# Substitutions in a nanobody against a YbaK domain protein

The target is a YbaK/aminoacyl-tRNA synthetase-associated domain-containing protein from Chitinophaga.

Target sequence: MFFVSEIKETEPSEFKTPLQRMVYEMFREKEVKYERVDTDPAITMEDCVRIDERLNVKTVKTLFLCNRQQTNFYLVVTTAEKPFKTSDLSAELEISRLSFAPVDLLKSILGTDVGAVTVFGLMLDKQLNVQLVIDRDVLTEEWYGCSDGTTTSYLKLSTEWVLNEFIPAIGHAPKFVQL

Starting nanobody, numbered sequentially along the chain: QVQLQESGGGLVQAGGSLTLSCAVSGLTSSIVAVGWFRQAPGKEREFVAAILVINGRTYYTDSVKGRFTISRDNAKNTVFLQMNSLKPEDTAVYYCAAKPPNSRILVKMPSEYDYWGQGTQVTVSS

The two are predicted to dock like this:
């Protein structure tokens, strides 16, 4: 049976990763309002629906890409229901072919594990080597659902806060695309 | 970037066994899971089994649990599907596929897999 906790407005009692700790430290420092749930790892779409229903939010899909030379990196946020094709993104950005970044670079650059890619990994990108790219369809939702940097905890946040407070505060500027 | 080649399909009688192989090549460091899917005539492609690269955890659809085993040879970047106690209902084209990392695990969803092999036919006669 897939587990989803009741809604919580408090941080986890123990942190599983350094990134997860950083997320809640930042939430505390900035007095961010959020809702979250603890879960089992979501393996099926039905599991994801259970999370989305409990939080009353659509969780986003977040992907980490790079160019062939692995010198330019992209963190892409899109809606969960859309198929994603790297060629569509490279066409929208008017750049050469993109590929999915190696797992080792995901971990070293964004501090995330597989299955837990999240916008909060950008807090670790101090040199601004990663270009945030946001699908305009994400912006149609008042609420932003995402991983907190783990595969077992999910957040509901204001979309406005993510775009207008968090991203500018860490020095990033998104590019907007229609995927 | 990532190429997958299936082998090992064929004709087998009900109750028999086959081992499918999937050779994975190219930029394999960008793969977090390898899965097997199958498609019978007139049916949708369905999940069969998957293995996570990082920790070896395996997943199966209910109809194959106890009969099929997925495994991985790390040294050769090869994934195997051992199929035992085969039934006519197992007749399908079997595809291996590779999943890159994102914000979701979702190993049972074909839409989460970006790289696909050409498929190999498995036919189980009664």
């Amino acid at each position: 049976m897939f587990f989803v906790s009741e809604i919580k407005e408090t941080e986890p009692s123990e942190f599983k990763t350094p990134l997860q700790r950083m997320v809640y430290e930042m939430f505390r420092e900035k007095e961010v309002k959020y809702e979250r749930v603890d879960t089992d790892p979501a393996i099926t779409m039905e599991d994801c629906v259970r999370i989305d229903e409990r939080l009353n939010v659509k969780t986003v899909k977040t992907l980490f890409l790079c160019n062939r030379q692995q010198t330019n990196f992209y963190l892409v946020v899109t809606t969960a229901e859309k198929p994603f094709k790297t060629s569509d993104l490279s066409a929208e950005l008017e750049i050469s072919r993109l590929s999915f970044a190696p797992v080792d670079l995901l971990k070293s650059i964004l501090g995330t594990d597989v299955g837990a890619v999240t916008v909060f990994g950008l807090m670790l990108d101090k040199q601004l080597n990663v270009q945030l790219v946001i699908d305009r369809d994400v912006l149609t939702e008042e609420w932003y659902g995402c991983s907190d940097g783990t595969t077992t905890s999910y957040l509901k946040l204001s979309t406005e806060w993510v775009l207008n407070e968090f991203i500018p505060a860490i020095g990033h500027a998104p590019k907007f695309v229609q995927l | 970037q990532v190429q997958l080649q299936e082998s090992g399909g064929g004709l087998v009688q009900a109750g028999g066994s086959l081992t499918l192989s999937c050779a994975v090549s190219g930029l394999t460091s960008s793969i977090v899971a390898v899965g097997w899917f199958r498609q019978a005539p007139g049916k949708e492609r369905e999940f069969v089994a998957a293995i996570l690269v990082i920790n070896g955890r395996t997943y199966y659809t209910d109809s194959v649990k106890g009969r099929f085993t997925i495994s991985r040879d790390n040294a050769k970047n090869t994934v195997f599907l051992q199929m035992n106690s085969l039934k006519p209902e197992d007749t399908a084209v079997y595809y291996c596929a590779a999943k890159p990392p994102n914000s979701r695990i979702l190993v049972k969803m074909p839409s989460e897999y970006d790289y696909w092999g050409q498929g190999t036919q498995v036919t189980v006669s009664s």

Every structure and every change in binding described here is a prediction, not a measurement.

## Y115D

The starting nanobody is the first incumbent. Its Y115, in CDR3, only grazes target F100. Substituting aspartate gives a predicted loss.

D115 has no lasting contact with the target, although binder S29 now rests against target P102. A negative charge may be a poorer neighbor for F100 than an aromatic ring.

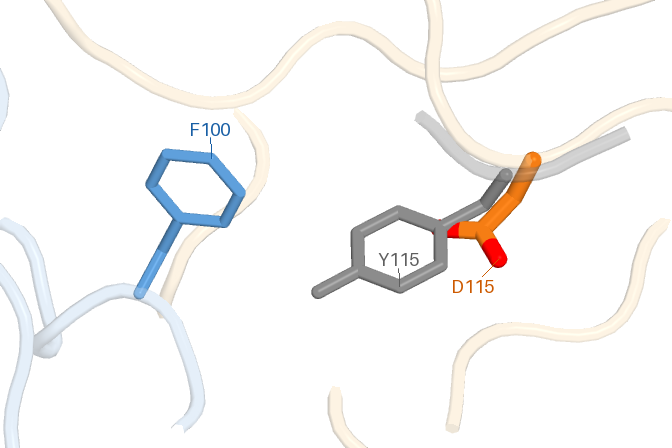
Y115D beside target F100, with the old side chain in gray, the new one in orange and the target in blue. Throughout, dashed lines are the polar contacts of just the one model drawn; the discussion ignores those that don't recur across predictions.

## I31M

Methionine replaces I31, a CDR1 residue that brushes target V103. The design ranks lower.

M31 touches V103 just as lightly, while binder Q1 loses contact with target S99 and binder I105 with target I43. Branched isoleucine may support the loops better than flexible methionine.

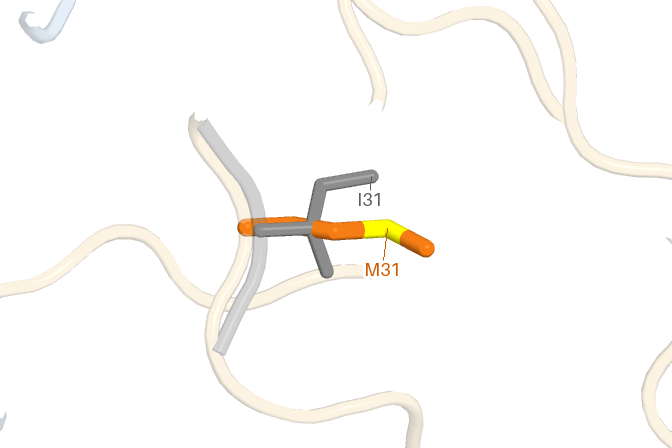
I31M, with no target residue near enough to draw.

## N102G

In CDR3, N102 lies against target L63 and forms backbone hydrogen bonds with target G115 and V117. Glycine here is disfavored by the calculation.

The backbone bonds survive and extend to target A116, but the L63 contact disappears, as does the salt bridge from binder E112 to target K61. The added bonding apparently does not compensate.

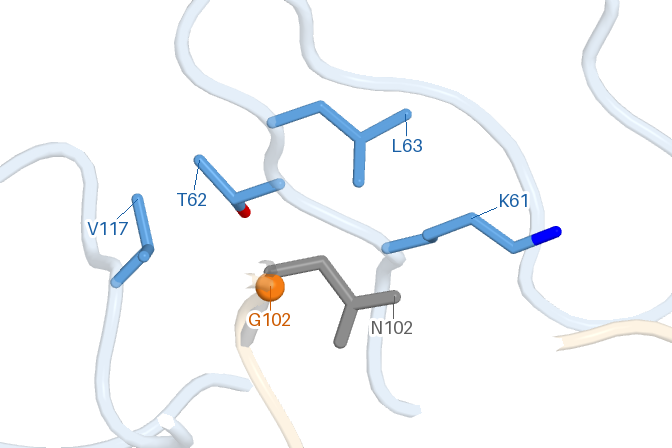
N102G with target K61, T62, L63 and V117.

## Y59N

Y59, in CDR2, sits against target I43. With asparagine in its place, the design ranks lower.

N59 hardly reaches I43, and binder Q1 loses target S99. A small polar amide probably covers isoleucine's hydrophobic surface less well than a broad ring does.

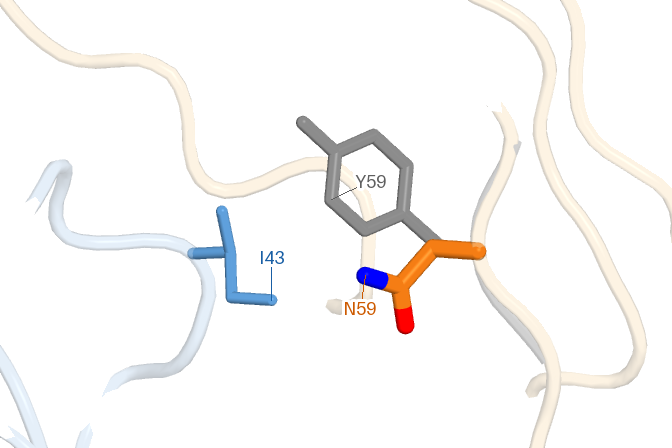
Y59N beside target I43.

## S103F

This design puts phenylalanine at S103, a CDR3 residue that hydrogen-bonds to the target backbone at V60 and T62 and nestles against target T62 and V117. The predicted loss is large.

No reliable binding pose emerges, so new contacts cannot be assigned. Phenylalanine lacks serine's hydroxyl and is probably too bulky for a spot so close to the target's backbone.

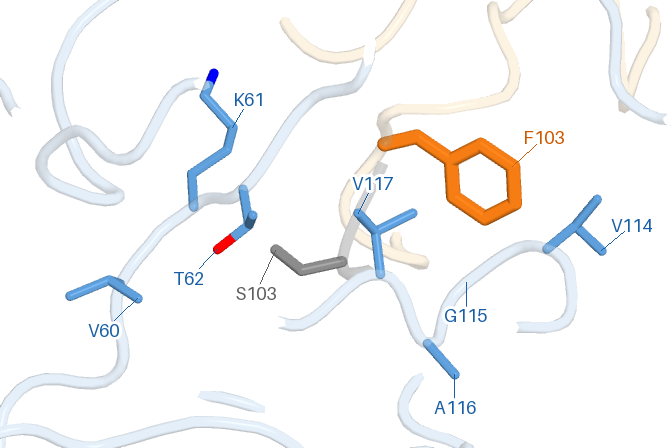
S103F laid onto the incumbent's pose, among target V60 to T62 and V114 to V117.

## P100S

Binder P100, in CDR3, leans on target F100. Changing it to serine brings a predicted loss.

S100 still meets the same ring, so the contacts alone do not explain the result. Proline may stiffen the loop usefully or offer a better nonpolar surface.

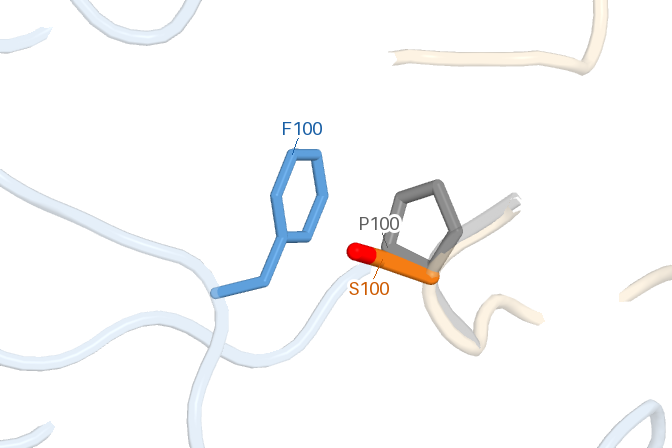
P100S beside target F100.

## L106H

The binder's L106, in CDR3, makes a backbone hydrogen bond with target A42 and fits against target T44, M45 and C48. Histidine is strongly disfavored by the calculation.

The nanobody can no longer be placed with confidence. Methionine and cysteine offer a largely nonpolar surface, which likely suits leucine better than a polar ring.

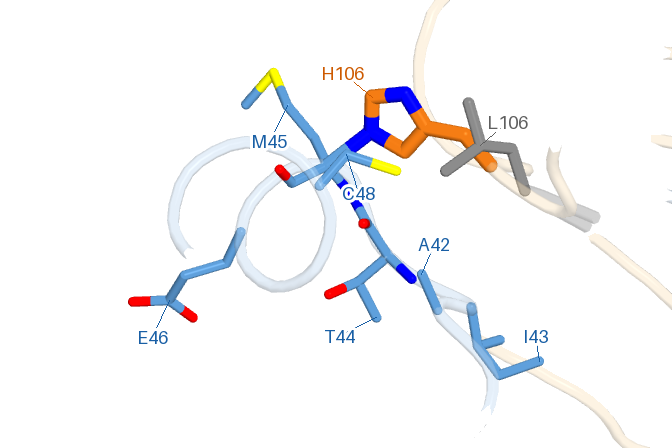
L106H with target A42 to E46 and C48.

## L106K

Lysine now replaces the same leucine, over target T44, M45 and C48. This design ranks far lower than the incumbent, still the starting nanobody.

Again the pose is uncertain. Burying a charge is costly, and the two substitutions together suggest that this patch needs a hydrophobic partner.

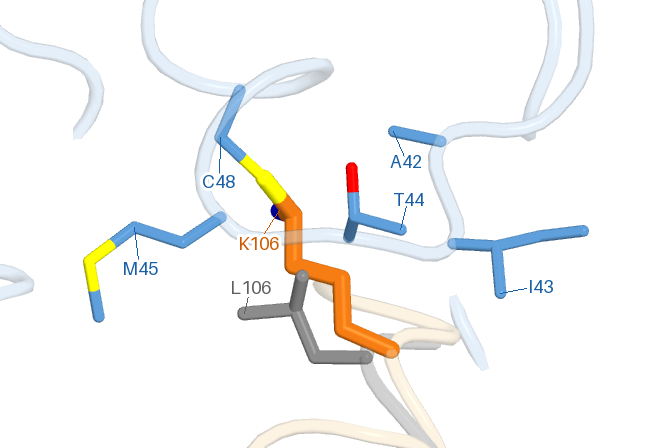
L106K with target A42 to M45 and C48.

## D114Y

D114, late in CDR3, lies against target F100. Tyrosine here yields a predicted gain, and the design becomes the incumbent.

Y114 keeps the F100 contact, reaches target K85 and hydrogen-bonds to both the backbone and side chain of target T86. Its ring probably suits phenylalanine and lysine's hydrocarbon stem better than a carboxylate does, while its hydroxyl can reach polar partners. This seems to outweigh losing the salt bridge between binder E112 and target K61.

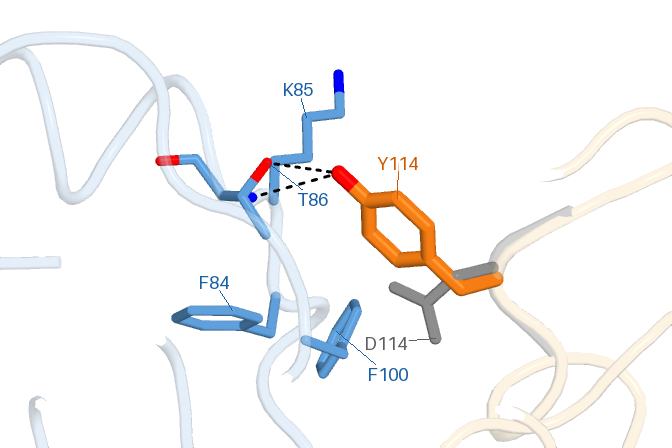
D114Y with target F84, K85, T86 and F100.

## S29D + E112S + Y115R

Three substitutions arrive together. S29, in CDR1, shares a backbone hydrogen bond with target V103, while in CDR3, E112 now only skims target K61 and Y115 skims target F100. The combination produces a large predicted loss.

There is no trustworthy pose to inspect. Each substitution alters charge, which might disturb the interface, but none can be singled out.

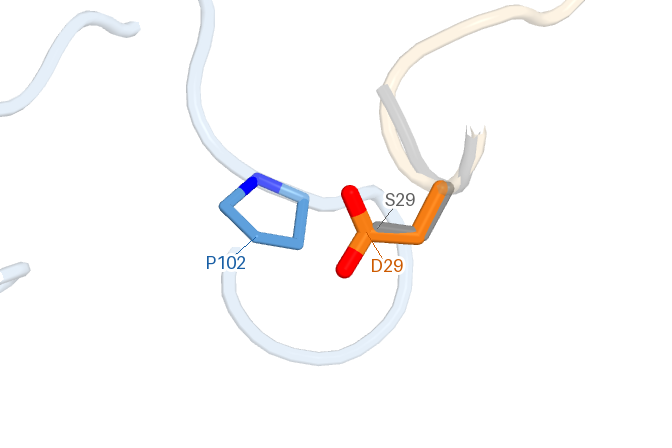
S29D beside target P102.

## N102G with Y114 in place

Glycine is tried again, on the incumbent carrying D114Y. Here binder N102 touches target L63 and bonds to the target backbone at G115, A116 and V117. The design ranks lower.

G102 loses both L63 and the G115 bond. Binder S103 also parts from target V117, and binder L106 from target I43, suggesting that glycine loosens this stretch of CDR3.

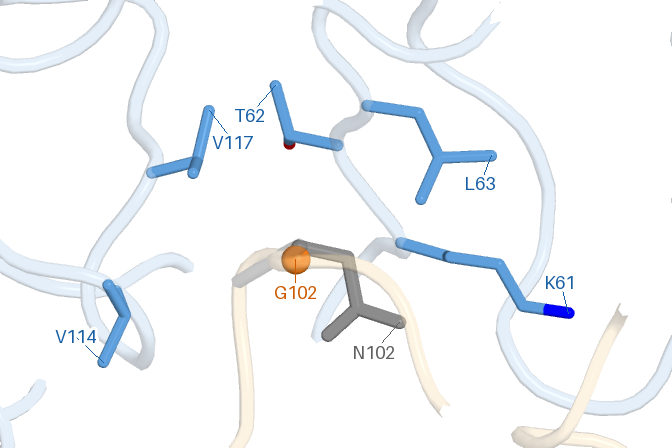
N102G with target K61, T62, L63, V114 and V117.

## R57K + N102G + M109A

This design combines the same glycine with lysine at R57, a CDR2 residue without stable target contacts, and alanine at M109, a CDR3 residue resting on target M45. It is favored by the calculation, and all three substitutions pass into the new incumbent.

K57 stays off the target, A109 still meets M45, and G102 gives up target L63 but retains its backbone bonds. Binder S103 loses target V117. Meanwhile binder R104 shifts away from the like charge of target K61, trades its hydrogen bond to target A80 for one to target T59, and settles against target C48 and Y154.

That rearrangement may explain the gain, though no single substitution can take credit. Since N102G alone ranks lower, its companions apparently offset or alter its effect.

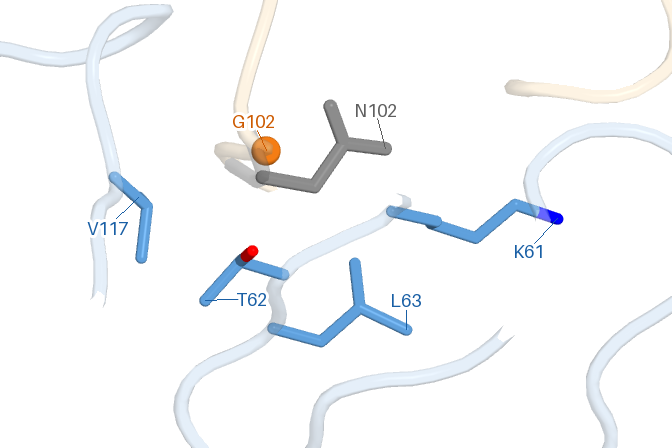
N102G in the combined design, with target K61, T62, L63 and V117.

## V34M

V34, in CDR1, has no persistent target contact. Methionine leaves the ranking essentially unchanged, and the incumbent stays.

M34 does not engage the target either, which probably explains the indifference.

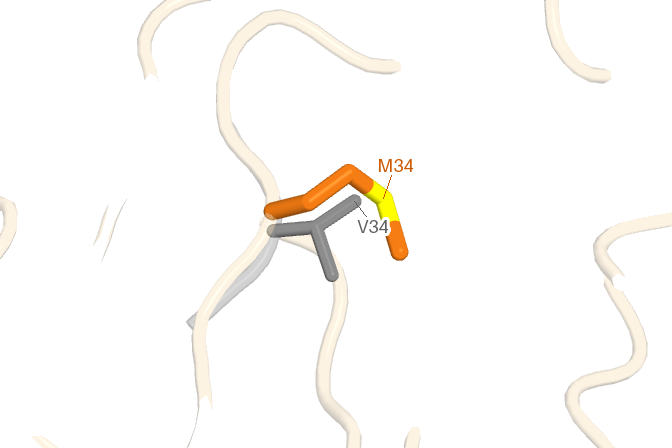
V34M, with no target residue close enough to show.

## L27M

Methionine next replaces L27, a CDR1 residue in glancing contact with target Q70, S99 and F100. The design ranks about level with the incumbent and is not carried forward.

M27 rests on target P102. Exchanging one peripheral hydrophobic contact for another seems to be an even trade.

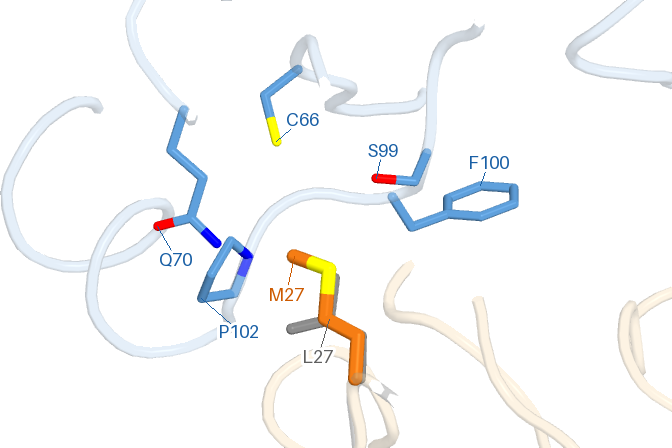
L27M with target C66, Q70, S99, F100 and P102.

## K99L

K99, at the base of CDR3, makes no sustained contact with the target. With leucine there, the design ranks higher and becomes the incumbent.

L99 also stays clear of the target, but its neighbors adjust. Binder G102 switches a backbone bond from target G115 to target V114, and binder S103 loses its bond to target V60. Binder R104 leaves target C48, regains its bond to target A80 and again approaches target K61.

These mixed changes do not clearly explain the gain. Leucine may act indirectly, by supporting the loop's shape.

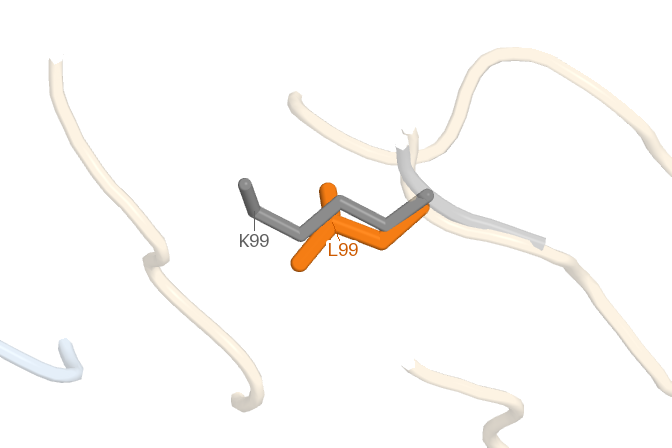
K99L, with no target residue within drawing range.

## D114Y + R57K + N102G + M109A + K99L

The best design overall carries these five substitutions. It ranks far higher than the starting nanobody, and its interface is predicted with confidence.

Final sequence: QVQLQESGGGLVQAGGSLTLSCAVSGLTSSIVAVGWFRQAPGKEREFVAAILVINGKTYYTDSVKGRFTISRDNAKNTVFLQMNSLKPEDTAVYYCAALPPGSRILVKAPSEYYYWGQGTQVTVSS

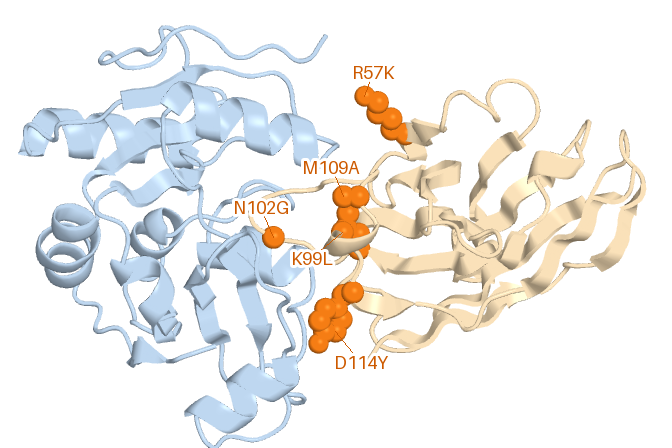
The final complex, with the target in pale blue, the binder in pale orange and the substituted side chains as orange spheres.

## What this target wants from a binder

The predictions favor an interface carried by CDR3, with backbone hydrogen bonds as its frame. Binder positions 102 and 103 pair with the target's V114 to V117 loop and T62, while binder V107 and K108 pair with target I43. Within that frame, they favor small, hydrogen-bonding serine at binder position 103 and hydrophobic leucine at 106, facing target M45 and C48.

Around this core, the calculation prefers rings: binder Y59 on target I43, binder P100 on target F100, and binder Y114 spanning target F100, K85 and T86. It also prefers leucine to lysine at binder position 99, even without direct contact.

The changes to avoid are bulk at binder position 103, polar or charged side chains at 106, and small polar replacements for the rings at 59, 100 and 115. Glycine at 102 is disfavored alone and features in a predicted gain only alongside R57K + M109A, so those substitutions are best treated as a set.